Mutating a minibinder against a bacterial HTH-type transcriptional regulator

The target is a bacterial HTH-type transcriptional regulator.

Target sequence: MSNSSRRAAAARLLKSAALFAALGDGTRLEIVAKLADGSQQSITQLTAGADVTRQAITKHLHVLETAGIVQSTKRGRETLFALQPRSLEEAQRALAAIAVQWDAALGRLKTFVEE

Starting binder sequence: DDAIEAFLAAAETFVRQTLRFLRRRGLRGSPEATYLRSILRKIKRQRRALRRARRLRRRRRRRRS

Predicted structure:
């Protein structure tokens, strides 16, 4: 495997890491779960029943939006949030790769590091 | 090297948080939770192996220089 291919693989892993980092929080997982049916919801709706403040929900939504997991749309005076389904598909593929081909990928990187 | 460590660390946090989420919903016995626990074990094992390999490579470079 060429050095150029190794750098490309590393960059892809870092993008996947950012996605997992955004999903690695209990409150953000609750937000994702509320949006899982494909609905669009306001910050007020997403804050309803939550154990955290509206300000915290707003911060979590910005983290999710920056990672590409949710997208926002203005509707009149409201901002509505919905899941971006392609980002969740990317997360699923990254998790499956850990389960199936991880030893092979790690073995190649280990060999590179040891040369 | 740093990229794969960052990926594994983020994946571990995600899997741990998802397992907690499932437990809070009464789904700790679900097939999804069982799958994620197996993934967590693999992540932890591979993080140990990666750190060991990096230590050995650094020792070899120091001896040669």
């Amino acid at each position: 495997m060429s050095n150029s291919s190794r750098r490309a693989a590393a960059a892809r892993l870092l993008k996947s890491a950012a996605l997992f980092a955004a999903l690695g929080d209990g409150t953000r997982l609750e937000i994702v779960a509320k949006l899982a049916d494909g609905s669009q919801q306001s910050i007020t709706q997403l804050t309803a029943g939550a154990d955290v403040t509206r300000q915290a929900i707003t911060k979590h939504l910005h983290v999710l939006e920056t990672a590409g997991i949710v997208q926002s749309t203005k509707r009149g005076r409201e901002t509505l949030f919905a899941l971006q389904p392609r980002s969740l598909e990317e997360a699923q593929r990254a998790l499956a790769a850990i389960a199936v081909q991880w030893d092979a990928a790690l073995g190649r990187l280990k060999t590179f590091v040891e040369e | 090297d740093d990229a794969i460590e960052a990926f594994l660390a983020a994946a571990e946090t995600f899997v741990r948080q998802t397992l907690r989420f499932l437990r809070r919903r009464g789904l700790r016995g679900s097939p999804e939770a069982t799958y994620l626990r197996s993934i967590l074990r693999k992540i932890k094992r591979q993080r140990r192996a990666l750190r060991r390999a990096r230590r050995l490579r650094r020792r070899r470079r120091r001896r040669r220089s």

All structures and binding outcomes here are computed, and none has been measured in an experiment.

1. Q: Binder F7, in helix 1, lies against target L13, S16, F20, A94 and I98, while binder Y35, in helix 2, touches target A99. What do F7->L and Y35->E do together?

A: Computed binding goes down, so the starting sequence remains the parent, the design on which new mutations are made. L7 reaches target S16, A17 and F20, E35 has no lasting contact, and binder A10 picks up target A21. Reduced hydrophobic coverage is a likely cause, though either mutation could be responsible.

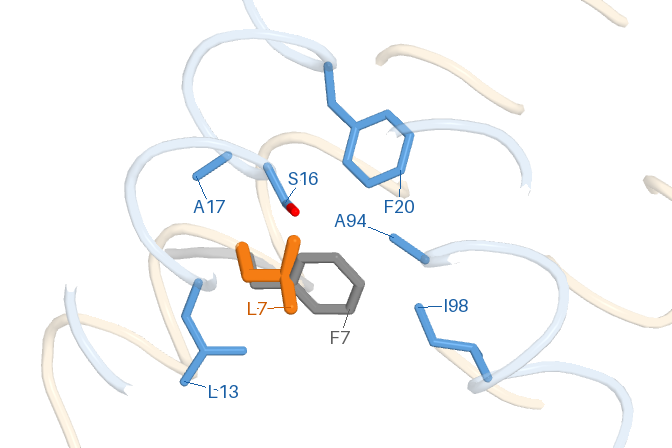
F7->L near target L13, S16, F20 and I98, with the old side chain gray, the new one orange and target residues blue. Here and below, any dashes link polar atoms that lie close in one sampled model; the description keeps to bonds found in a majority of the models.

2. Q: What if F7->Q alone replaces the binder ring that meets target L13, S16, F20, A94 and I98?

A: Computed binding is about the same, and the parent stays. Q7 keeps target L13 and F20 and hydrogen-bonds to S16. Binder L8 and Q46 gain contacts with target I98, while binder Y35 leaves target A99. The new interactions may offset the lost aromatic packing.

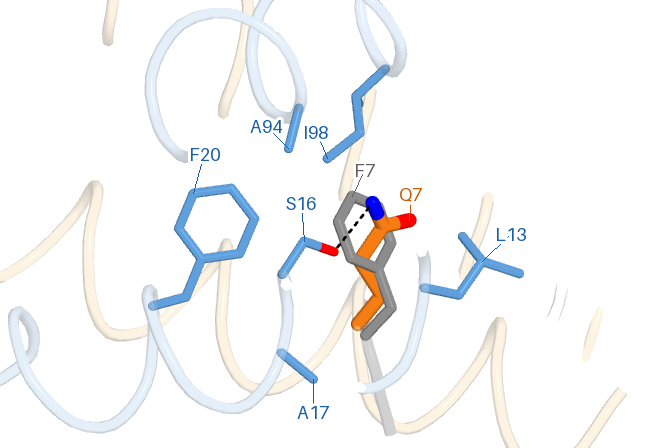
F7->Q among target L13, S16, F20 and I98.

3. Q: Binder I4, in helix 1, only grazes target L13, and binder R45, in helix 2, has no stable partner on the target. How does a design with I4->Q and R45->A fare?

A: The modelled interface improves, and both mutations enter the parent. Q4 still just brushes target L13, A45 rests against target W102, and binder Y35 loses target A99. Glutamine may suit a peripheral site better than a greasy isoleucine, and alanine favors a helix, but this design cannot separate their effects.

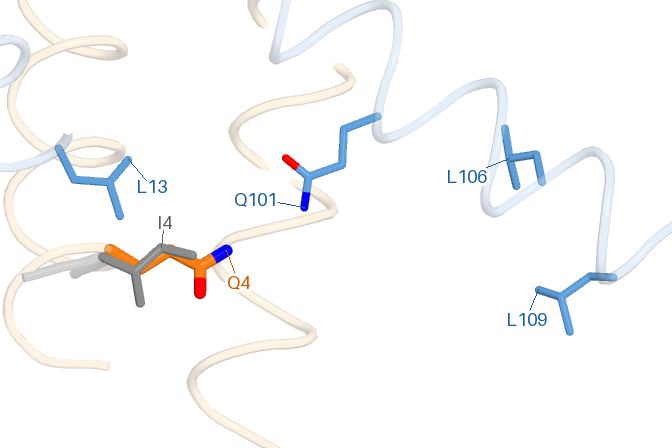
I4->Q with target L13, Q101, L106 and L109.

4. Q: In this parent, binder Q46 in helix 2 hydrogen-bonds to the backbone of target I98. What follows from Q46->E?

A: The design is expected to be a weaker binder and is dropped. E46 makes only glancing contact with target Q101, binder F14 loses target L95, and binder A45 loses target W102. Glutamine's amide can donate a hydrogen bond to a backbone carbonyl, whereas the similarly shaped glutamate cannot, which probably explains the loss.

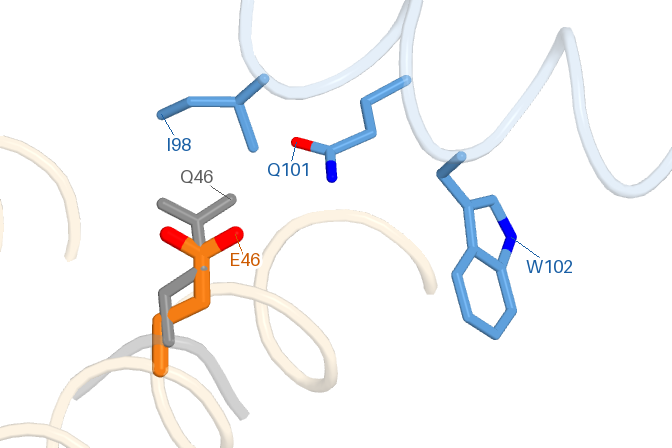
Q46->E beside target I98, Q101 and W102.

5. Q: On helix 2, binder K42 leans on target W102 and forms a salt bridge with D103, while binder I43 touches target I98. What is the effect of K42->W with I43->F?

A: Computed binding goes down sharply, and the parent is retained. The binder cannot be placed reliably, so its new contacts are unknown. Tryptophan cannot form the salt bridge, and two adjacent rings may crowd this face of the helix.

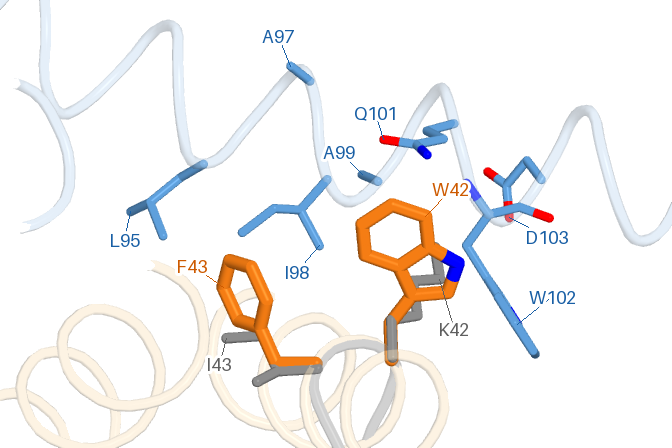
K42->W and I43->F laid onto the parent's pose, near target I98, A99, W102 and D103.

6. Q: Binder F7 covers target L13, S16, F20, A94 and I98. Two turns along helix 1, F14 meets target F20, L23 and L95. What happens with F7->H and F14->Y?

A: The modelled interface deteriorates severely, and neither mutation is kept. No dependable bound arrangement emerges, so contacts cannot explain the result. Both rings become more polar around target F20, which may be costly, but the two mutations need not contribute equally.

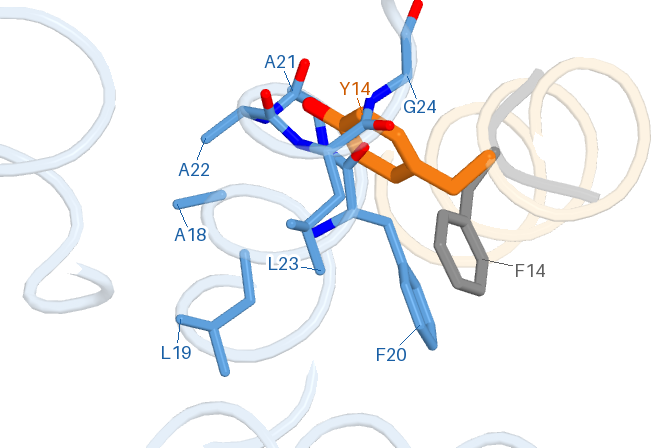
F14->Y superimposed on the parent's pose, near target F20, L23 and G24.

7. Q: Binder A3, early in helix 1, sits against target A10, L13 and L14, and binder F7 still spans target L13, S16, F20, A94 and I98. How do A3->V and F7->R compare with the parent?

A: A weaker binder is expected, so the parent stands. V3 loses target A10, while R7 trades target A94 for A17. Binder L8, V15 and K42 gain target I98, L95 and A99, respectively. The cost of placing a charge in a mostly hydrophobic patch may outweigh this extra packing, although the valine could also matter.

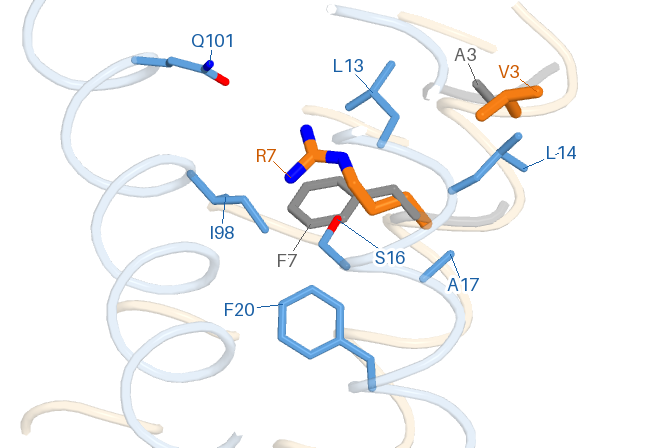
F7->R and A3->V with target L13, L14, S16, F20 and I98.

8. Q: Binder Q4 skims target L13. Binder Q17, in helix 1, lies over the target loop residues G24 and D25 and hydrogen-bonds to the backbone of G26. What do Q4->M and Q17->R bring?

A: Computed binding goes down, and the design is set aside. M4 makes fuller contact with target L13, but R17 keeps only target G24, which binder T13 no longer touches. The missing backbone hydrogen bond is a plausible cause, though a cost from replacing Q4 cannot be excluded.

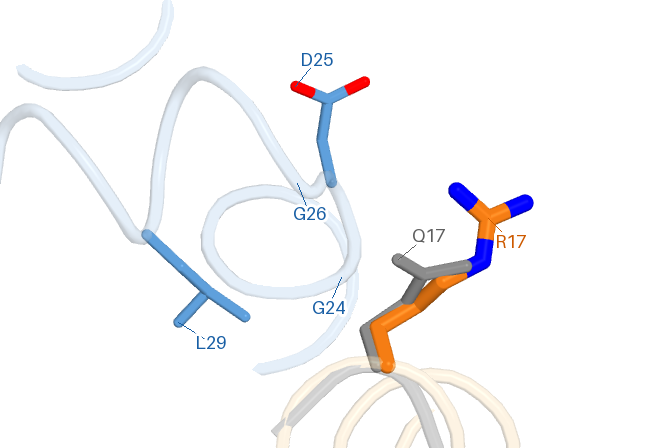
Q17->R beside target G24, D25, G26 and L29.

9. Q: Binder Q17 engages target G24, D25 and G26, and binder I39, in helix 2, contacts target A99. What results from Q17->T and I39->T?

A: This design is expected to be a much weaker binder and is discarded. T17 touches target G24, D25 and L29, with its backbone hydrogen bond moved from G26 to G24. T39 meets target L95 instead of A99, and binder F14 loses L95. Threonine may be too short at position 17, too polar at 39, or both.

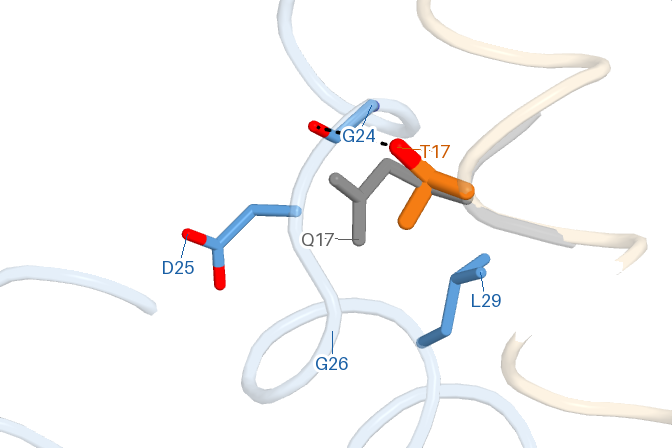
Q17->T with target G24, D25, G26 and L29.

10. Q: Binder T18, in helix 1, hardly reaches target L29, and binder L36, in helix 2, hardly reaches target L95. What do T18->F and L36->H do?

A: Computed binding goes up, and this design becomes the parent. F18 now presses against target L29, while H36 remains marginal at target L95. A larger hydrophobic side chain closing the gap to the leucine is a reasonable explanation, but neither mutation is tested alone.

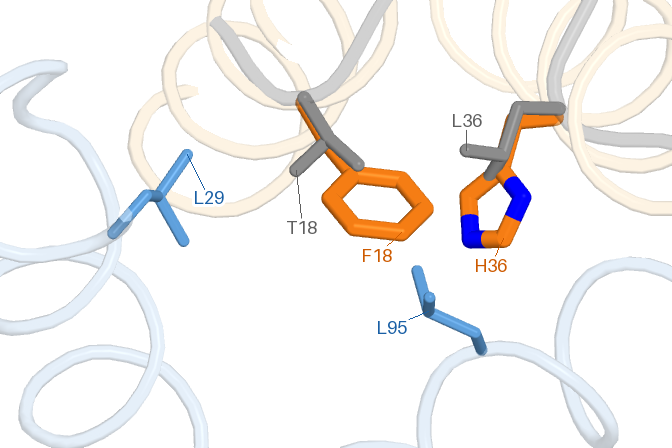
T18->F and L36->H with target L29 and L95.

11. Q: In the current parent, binder R24 in helix 1 lightly touches target G26, and binder Y35 grazes target L95, A96 and A99. How does the pair R24->Y and Y35->E fare?

A: The modelled interface deteriorates, leaving the parent in place. Neither new residue holds a contact with the target. Both mutations make the binder less positive, which may matter near acidic target residues such as E30. Y35->E also appears in design 1, making it a suspect, though an unproven one.

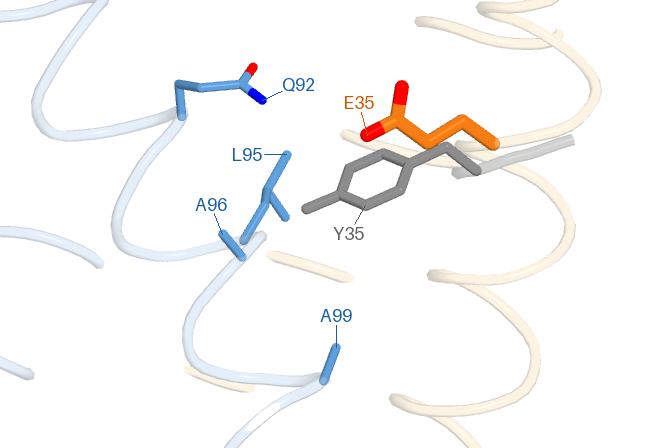
Y35->E near target Q92, L95, A96 and A99.

12. Q: Binder F7 still contacts target L13, S16, F20, A94 and I98. What does F7->Q do in a parent that now carries Q4, F18, H36 and A45?

A: The design is expected to be a stronger binder, and Q7 is carried forward. It hydrogen-bonds to target S16 and touches L13, F20 and, unlike in design 2, I98. Binder L8, A10 and V15 gain target I98, A21 and L95, respectively, while binder I43 loses I98. Removing the ring may let helix 1 settle more closely. The contrast with design 2 suggests that this benefit depends on the surrounding sequence.

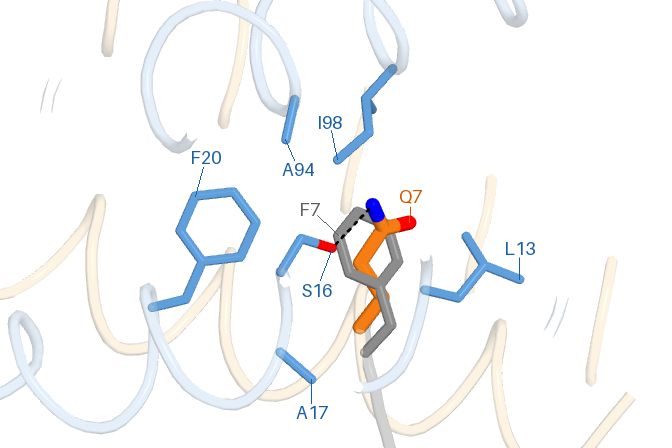
F7->Q with target L13, S16, F20 and I98.

13. Q: Binder A3 touches target A10, L13 and L14, and binder A45 touches target W102. What comes of enlarging both, with A3->L and A45->V?

A: Computed binding holds roughly steady, and the parent keeps its alanines. Both new side chains have the same partners as before, while binder Q7 loses target I98. These sites seem to accept extra bulk without reaching anything new.

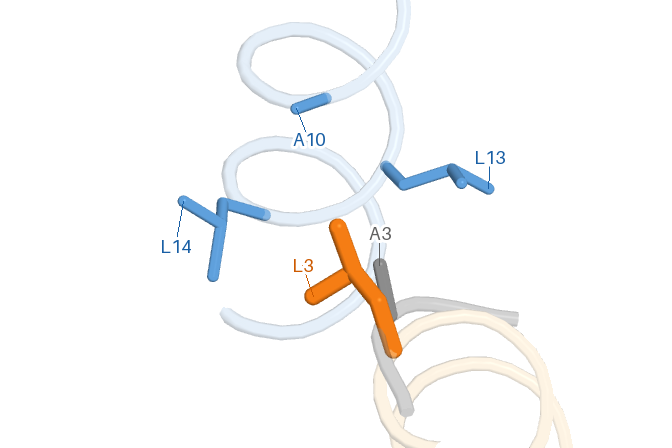
A3->L beside target A10, L13 and L14.

14. Q: Binder A45 rests on target W102. What happens when A45->R restores the starting residue?

A: The modelled interface is about as good as before, so the parent is unchanged. R45 also lies against target W102, and binder Q7 loses target I98. Position 45 appears tolerant. This hints that I4->Q mattered in design 3, although the parent has changed since then.

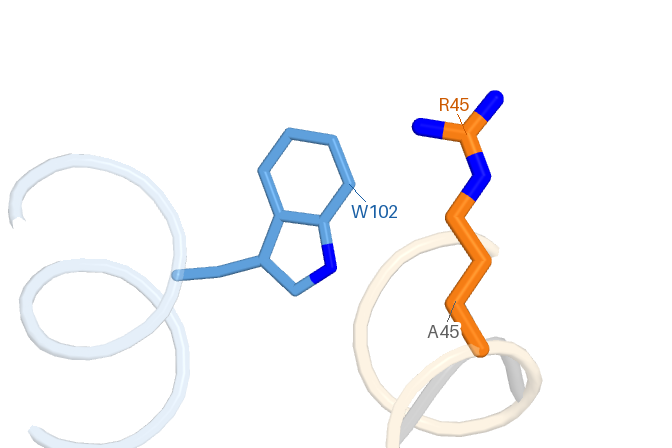
A45->R next to target W102.

15. Q: Binder F14 now contacts target F20 and L23. What does F14->Y do by itself?

A: Computed binding is essentially unchanged, and F14 stays. Y14 keeps both partners, though binder A10 loses target A21. The ring seems to do the same job with or without a hydroxyl. That points toward F7->H, or the combination, as the trouble in design 6, which had a different parent.

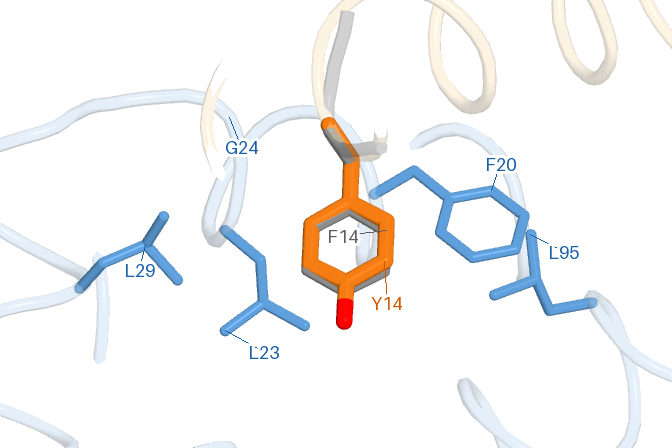
F14->Y among target F20, L23, L29 and L95.

16. Q: Binder A10, in helix 1, lies against target A17, F20 and A21. What is the effect of A10->I?

A: Computed binding goes down steeply, and the mutation is rejected. I10 touches the same residues, but binder A3 loses target A10, L13 and L14. The branched side chain probably acts as a wedge between closely packed helices, lifting the start of helix 1 away.

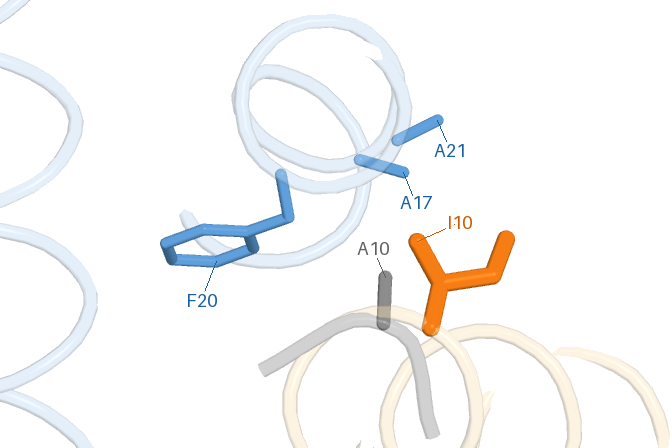
Binder A10->I against target A17, F20 and A21.

The best overall is design 12, which carries I4->Q, F7->Q, T18->F, L36->H and R45->A. It is expected to be a much stronger binder than the starting sequence, and its interface is modelled with confidence.

Final binder sequence: DDAQEAQLAAAETFVRQFLRFLRRRGLRGSPEATYHRSILRKIKAQRRALRRARRLRRRRRRRRS

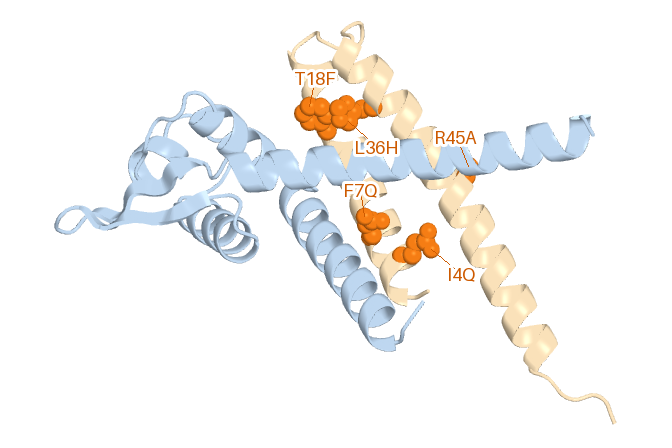
The final complex, with the target pale blue, the binder pale orange and side chains that differ from the start as orange spheres.

For this target, the predictions favor a closely fitting hydrophobic face with a few well-placed polar groups. On binder helix 1, that means a small alanine at position 10, alanine or leucine at 3, and an aromatic ring at 14 against target F20 and L23. Binder L8 and V15 add nonpolar contact with target I98 and L95, and binder F18 and F21 cover target L29. Glutamine suits position 17, where it bonds to the backbone of target G26, and in the final sequence also position 7, where it bonds to target S16. Binder R25, which is never varied, pairs with target E30.

On helix 2, the predictions favor hydrophobic I39 against target L95 and A99, positive K42 beside target W102 and D103, and Q46 as a hydrogen-bond donor to the backbone of target I98. Position 45 is permissive.

The clearest things to avoid in the binder are branched bulk at 10 and glutamate at 46. Designs with histidine or arginine at 7, arginine or threonine at 17, tyrosine at 24, glutamate at 35, threonine at 39, or large rings at 42 and 43 are also predicted to bind more weakly, although that evidence comes only from paired mutations.